Scientist: A phenylalanine juts from a helix of our target, a plasmid stabilization protein from Bacteroidota, and a nanobody binder gathers several side chains around its ring.

The target sequence is: MGKKIIWSSNALEQLEDIHFYILFESKSIQVADKVVDKIFDSTEILKSKPEIYKLDPKKDNNDGSFRVYFVYDYMISYRITPENIQILRIRHTSRKPKNF

The starting nanobody is: EVQLVESGGGVVQPGGSLRLSCAASGFTSSIALMYWYRQAAGIERELIASILRSGATKYVDSVKGRFTISRDNSENTMYLQMNSLRAEDTGLYYCAALELYEEGGLGRIRIYWGQGTLVTVSS

Folding the sequences together gives this model.
Amino acid sequence: MGKKIIWSSNALEQLEDIHFYILFESKSIQVADKVVDKIFDSTEILKSKPEIYKLDPKKDNNDGSFRVYFVYDYMISYRITPENIQILRIRHTSRKPKNF
Amino acid sequence: EVQLVESGGGVVQPGGSLRLSCAASGFTSSIALMYWYRQAAGIERELIASILRSGATKYVDSVKGRFTISRDNSENTMYLQMNSLRAEDTGLYYCAALELYEEGGLGRIRIYWGQGTLVTVSS
Repeated sequence: MGKKIIWSSNALEQLEDIHFYILFESKSIQVADKVVDKIFDSTEILKSKPEIYKLDPKKDNNDGSFRVYFVYDYMISYRITPENIQILRIRHTSRKPKNF
Repeated sequence: EVQLVESGGGVVQPGGSLRLSCAASGFTSSIALMYWYRQAAGIERELIASILRSGATKYVDSVKGRFTISRDNSENTMYLQMNSLRAEDTGLYYCAALELYEEGGLGRIRIYWGQGTLVTVSS
């Protein structure tokens, strides 16, 4: 049985911001929905292959549990715990980075 | 059971003001994003403004500086203050709400629409 995906409140708020941005940029709710659905669906593989993606290079003292990957131009940061996969942050790659 | 009910539409002269309300009910989880669209006769719906649960807002250029969107999260109500109205603002104004929820450990989205409230700007 694979690990459960847990979305942090921060990651959910960032996903809402992404939907908001795409809706205004594209003027299409269908386009915004599609991008958000792709990001949600991208986490499925982590249930069975949590170590599939590279280590987060910006995480000091990373014990191998903090990892990142991309969907379109969005970077998804997650943490592997004994029980769960925690989705920590989602950020557009062309925006200035923010610290955790 | 889920409903979005707009109110506050009416007839106003150019330069006038109106305040629209959108009351949301029947939601089982929090409403992440609410927004206003409008539709003039013979034209497709256009997005005019959005507001997040956090209060962050976005507007299309044609209404910036004239329209202000706000929300009351405790009552799940969104407002649109429309000032300096122009004839081209005439149309049917819809509110919509985006619900984010989890089902089986996987995130999902759902969009709800109201029936619309008519705004007519005429001399």

Colleague: That is target Phe20, numbering each chain sequentially rather than by an antibody scheme. Every structure and outcome here is computed, with no experimental confirmation. Each candidate is made from and compared with the reference, the best design so far.

Scientist: What does phenylalanine in place of binder Leu52 do?

Colleague: Leu52, in CDR2, rests against target Phe20. The candidate ranks lower and has no reliable pose. Two rings can stack well, but there may be too little room here.

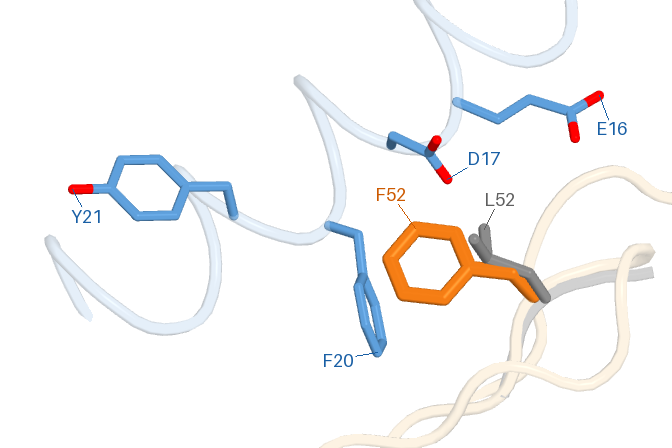
Phenylalanine (orange) in place of Leu52 (gray) is laid onto the reference pose, with target Glu16, Asp17, Phe20 and Tyr21 in blue. In every panel, a dashed line is a polar contact in that particular model; the discussion ignores those that don't recur across predictions.

Scientist: And glutamate in place of Gly107?

Colleague: This CDR3 glycine just grazes target Phe40. The replacement underperforms in silico, leaving the binding geometry uncertain. A charged side chain may be hard to accommodate beside that ring.

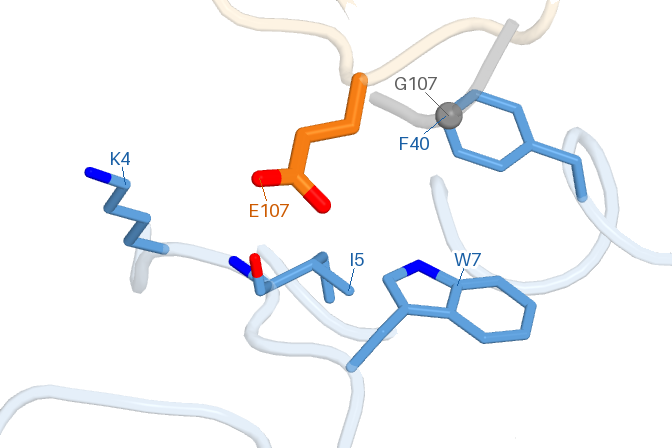
Glutamate in place of Gly107, with target Ile5, Trp7 and Phe40.

Scientist: What about tyrosine in place of Leu33, together with alanine in place of Gly107?

Colleague: Leu33, in CDR1, lies against target Phe20, while Gly107 skims Phe40. This is a poorer predicted binder, with no dependable placement. Both replacements add bulk, but neither can be blamed alone.

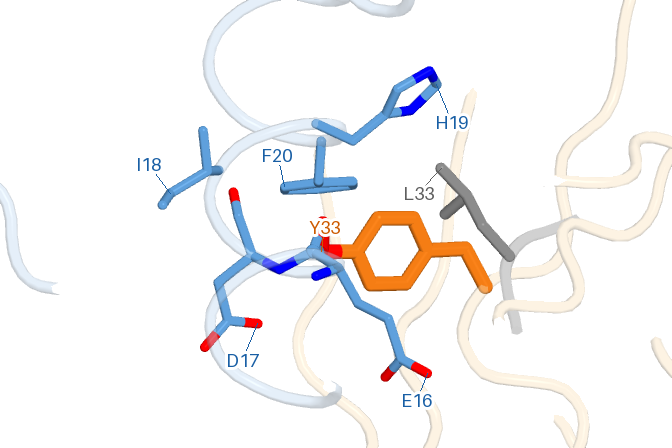
Tyrosine in place of Leu33, with target Glu16, His19 and Phe20.

Scientist: How does arginine in place of Ser50 fare?

Colleague: Ser50, in CDR2, sits against target Phe20 and Phe24. The candidate is inferior by the score, and its pose is unresolved. A long, charged side chain probably fits badly where serine tucks between two rings.

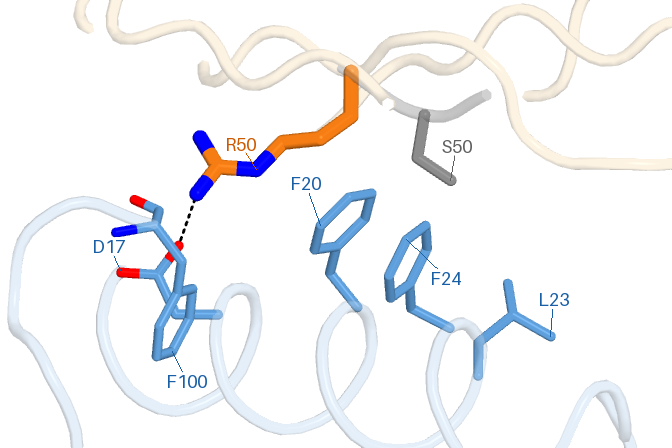
Arginine in place of Ser50, with target Phe20, Leu23 and Phe24.

Scientist: And proline in place of Gly107?

Colleague: The glycine offers only its faint contact with target Phe40. With proline, the modelled interface deteriorates and no trustworthy pose emerges. Proline restricts the backbone, perhaps excluding a shape this loop needs.

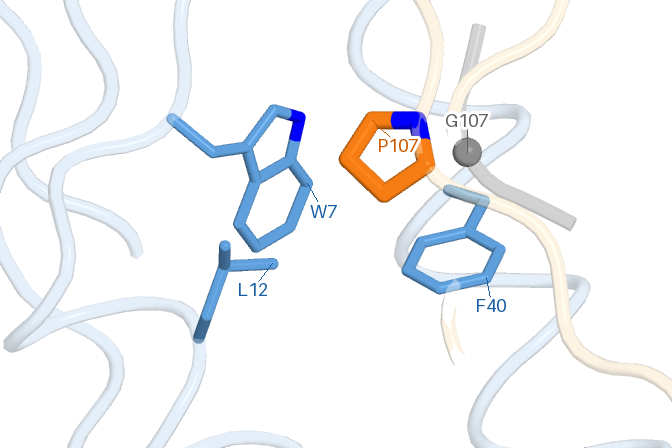
Proline in place of Gly107, with target Trp7, Leu12 and Phe40.

Scientist: What happens with phenylalanine in place of Glu102?

Colleague: Glu102, in CDR3, hardly reaches Trp7 on a target strand. This candidate outperforms the start in silico and becomes the reference. The new ring packs against target Trp7, Leu12 and Phe40, probably covering a hydrophobic patch that a carboxylate suits poorly.

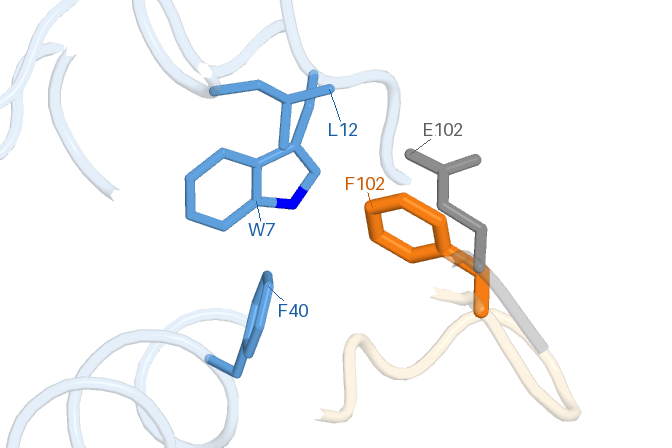
Phenylalanine in place of Glu102, with target Trp7, Leu12 and Phe40.

Scientist: What about glutamate in place of Lys58?

Colleague: Lys58, in CDR2, lies along target Phe20 and Phe24. The replacement ranks lower, without a reliable pose. Lysine's long hydrocarbon stem and positive tip may both suit aromatic faces better than a shorter acid does.

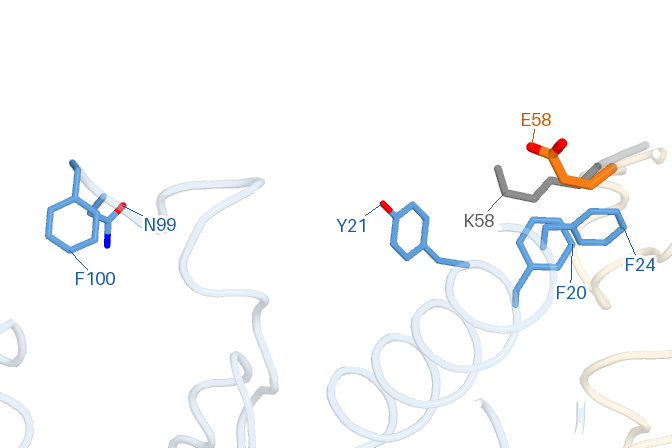
Glutamate in place of Lys58, with target Phe20, Tyr21 and Phe24.

Scientist: And aspartate in place of Gly107?

Colleague: Here again the glycine is at the edge of target Phe40. The result is a far poorer predicted binder whose contacts cannot be trusted. Aspartate holds its charge close to the backbone, plausibly a burden in a tight, nonpolar spot.

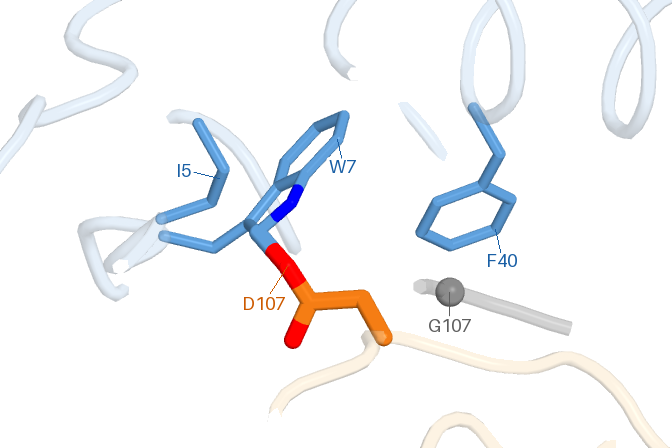
Aspartate in place of Gly107, with target Ile5, Trp7 and Phe40.

Scientist: Suppose arginine in place of Ser50 comes with threonine in place of Ala56?

Colleague: Ser50 meets target Phe20 and Phe24, and Ala56, also in CDR2, only brushes Phe20. The pair ranks far lower, with no settled pose. Crowding around Phe20 is plausible, though threonine's share is unknown.

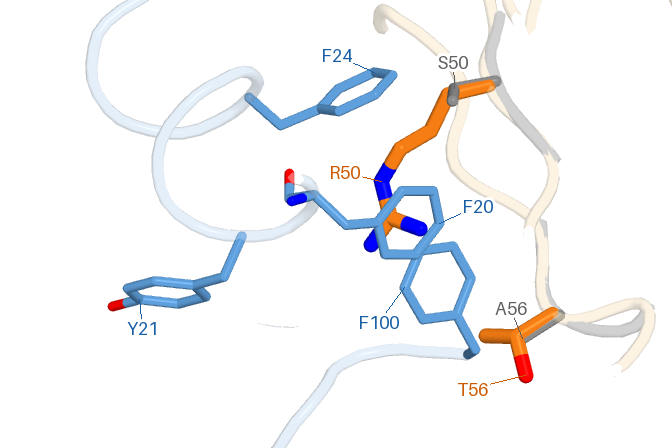
Arginine in place of Ser50 and threonine in place of Ala56 are laid onto the reference pose, with target Phe20, Tyr21 and Phe24.

Scientist: How about tryptophan in place of Leu52?

Colleague: In this reference, Leu52 touches target Glu16 and Phe20. The modelled interface deteriorates sharply, and the binder cannot be placed with confidence. As with phenylalanine, the likely trouble is a ring too large for the space.

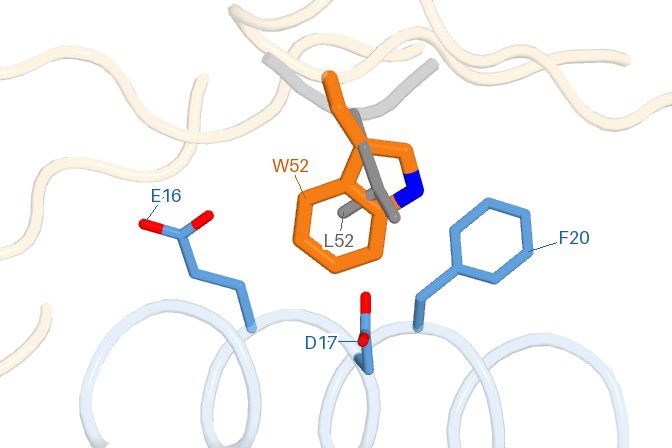
Tryptophan in place of Leu52, with target Glu16, Asp17 and Phe20.

Scientist: What does asparagine in place of Ile111 do?

Colleague: Ile111, in CDR3, leans on target Ile29. The candidate is a better predicted binder and becomes the reference, retaining Phe102. Asn111 keeps the Ile29 contact and adds a hydrogen bond to target Asp33. That may outweigh two losses: binder Tyr35's hydrogen bond to target His19, and binder Leu100's contact with Phe40.

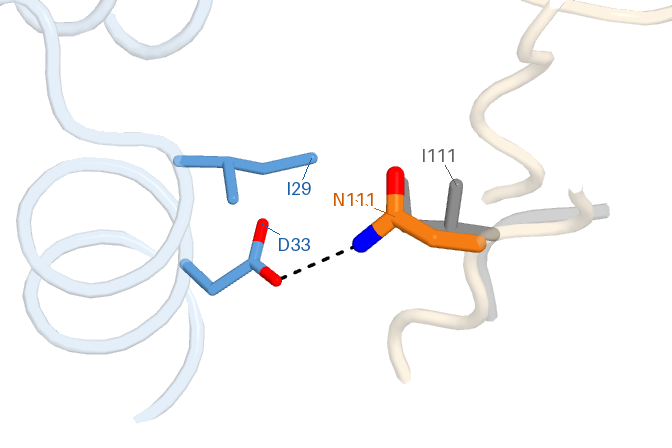
Asparagine in place of Ile111, with target Ile29 and Asp33.

Scientist: And asparagine in place of Leu52, plus glutamine in place of Tyr59?

Colleague: Leu52 contacts target Glu16 and Phe20, while Tyr59, in CDR2, scarcely meets Phe24. The pair ranks about level, so the reference stays. Asn52 keeps only Phe20, Gln59 remains marginal, and binder Ser50 loses its contact with Phe24. Position 52 may tolerate polarity more readily than bulk, although the pairing clouds that inference.

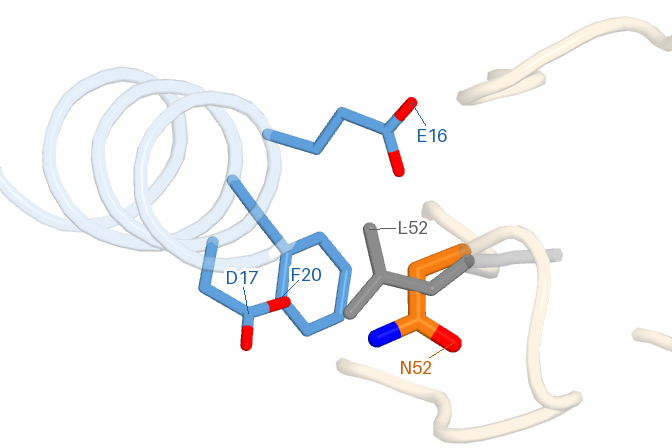
Asparagine in place of Leu52, with target Glu16, Asp17 and Phe20.

Scientist: What about leucine in place of Gly107?

Colleague: Against the glycine, with its slight touch on target Phe40, leucine underperforms in silico. It packs against target Trp7 and Phe40, and binder Arg108 gains a salt bridge to Asp41, but binder Phe102 loses Leu12 and Phe40. Leucine seems to compete with Phe102 for that patch. Every candidate altering Gly107 ranks lower, suggesting a need for glycine's small size or flexibility.

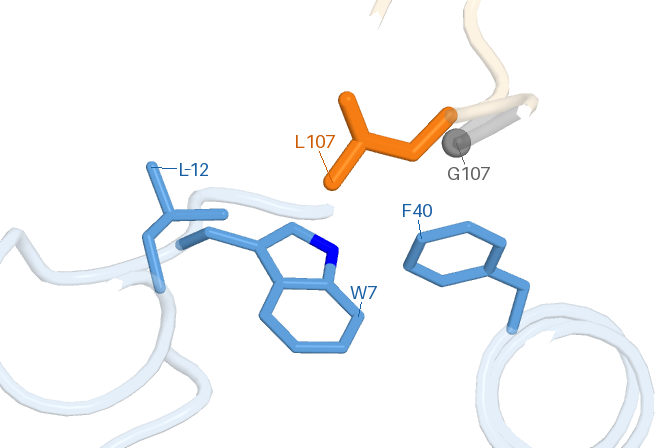
Leucine in place of Gly107, with target Trp7, Leu12 and Phe40.

Scientist: And leucine in place of Tyr59?

Colleague: Tyr59 makes only glancing contact with target Phe24. The candidate is about equal by the score and is not carried forward. Leucine is just as peripheral, which probably explains the indifference.

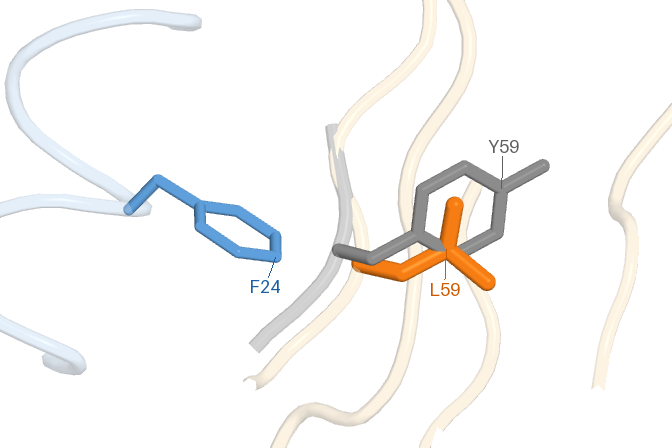
Leucine in place of Tyr59, with target Phe24.

Scientist: How does glutamine in place of Leu33 fare alongside valine in place of Leu100?

Colleague: Leu33 touches target Phe20, and Leu100, in CDR3, touches Glu16. The modelled interface improves, and both replacements join the reference. Gln33 keeps Phe20 and hydrogen-bonds to target His19, while Val100 rests on Phe40. Elsewhere, binder Leu52 gains contact with target Asp17, binder Leu106 meets Glu44, and the backbone of binder Gly104 hydrogen-bonds to Lys47. The added polar bond and a reseated CDR3 may both help, but their effects cannot be separated.

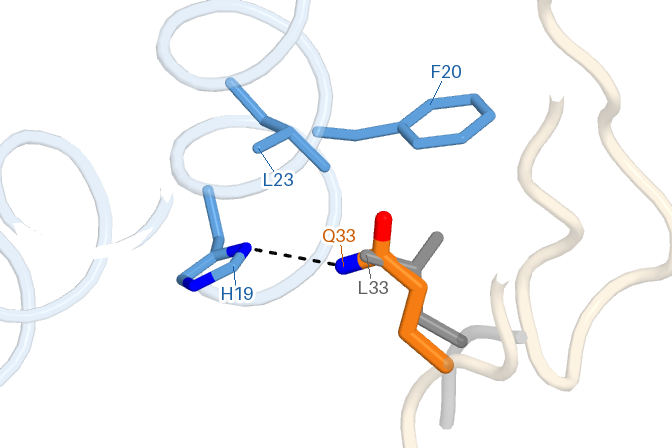
Glutamine in place of Leu33, with target His19, Phe20 and Leu23.

Scientist: What happens with glutamine in place of Ala32?

Colleague: Ala32, in CDR1, sits against target Glu16. The replacement is inferior by the score. Glutamine touches the same residue, so the contacts do not explain the drop.

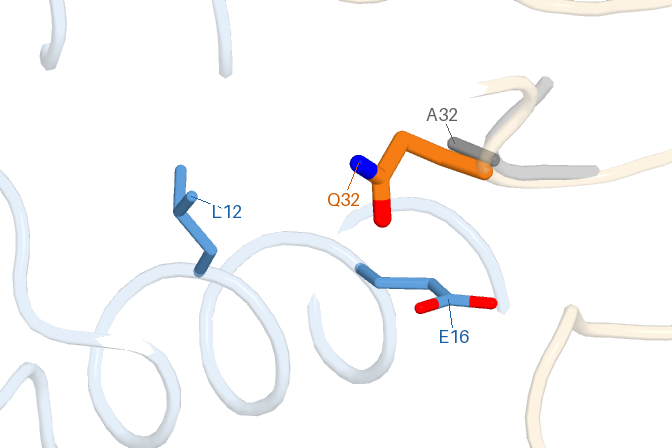
Glutamine in place of Ala32, with target Leu12 and Glu16.

Scientist: And alanine in place of Gly104?

Colleague: Gly104, in CDR3, makes that backbone hydrogen bond to target Lys47. The ranking is essentially unchanged, and the reference keeps glycine. Alanine preserves the bond, presumably because it needs no particular side chain.

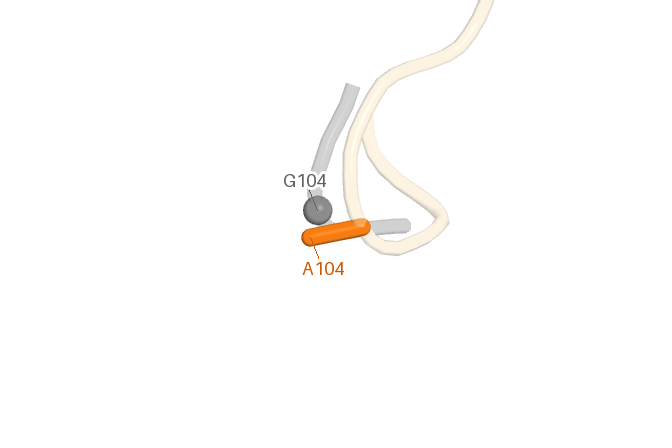
Alanine in place of Gly104, with no target residue close enough to be drawn.

Scientist: What about isoleucine in place of Leu98, with glutamine in place of Leu106?

Colleague: Both are in CDR3, Leu98 against target His19 and Leu106 against Glu44. The candidate is a far poorer predicted binder. Ile98 still meets His19 and Gln106 hydrogen-bonds to target Asp41, but binder Ile109 loses its packing against Asp37 and Phe40. The loop may shift at a cost the new bond cannot repay, and either replacement could be responsible.

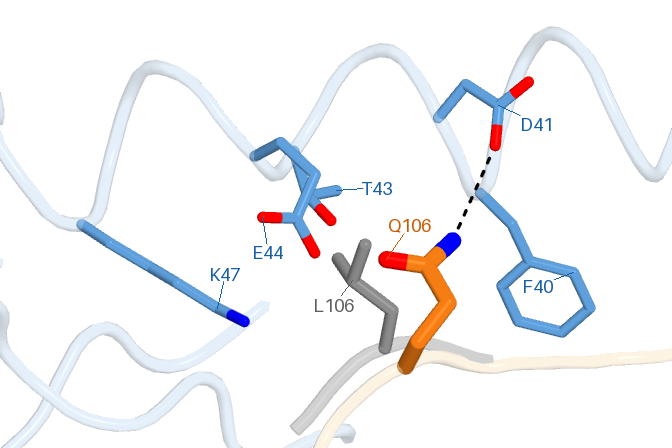
Glutamine in place of Leu106, with target Phe40, Asp41 and Glu44.

Scientist: Which design ranks highest overall?

Colleague: The one carrying Gln33, Val100, Phe102 and Asn111. It ranks far higher than the start, and its interface is predicted with confidence.

Its sequence is: EVQLVESGGGVVQPGGSLRLSCAASGFTSSIAQMYWYRQAAGIERELIASILRSGATKYVDSVKGRFTISRDNSENTMYLQMNSLRAEDTGLYYCAALEVYFEGGLGRIRNYWGQGTLVTVSS

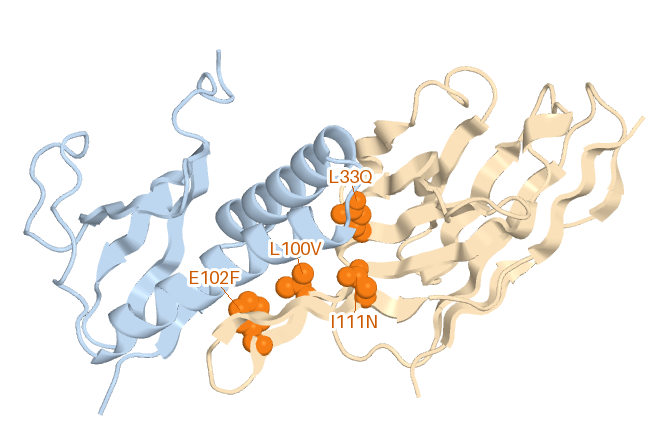
The whole final complex shows the target in pale blue and the binder in pale orange, with side chains that differ from the start as orange spheres.

Scientist: So what does this target want from a binder?

Colleague: The predictions favor covering two aromatic patches. Around target Phe20 and Phe24, they favor a small residue like Ser50, a moderately sized one at 52 and lysine at 58, with framework Leu47 alongside. At target Trp7 and Phe40, they favor an aromatic ring at binder position 102, with hydrophobic Val100 and Ile109 also against Phe40 and glycine kept at 107.

Beside those patches, the preferred design uses amides that keep their packing while adding a hydrogen bond: Asn111 to target Asp33, and Gln33 to His19, the latter assessed only together with Val100. Binder Arg53 and Arg108 form salt bridges with target Glu16 and Asp41. Binder positions 59 and 104 appear tolerant of the replacements tried.

The predictions argue against large rings at 52, arginine at 50, glutamate at 58, glutamine at 32 and replacing Gly107. They also caution against new contacts that come at the cost of the packing made by binder Phe102 or Ile109.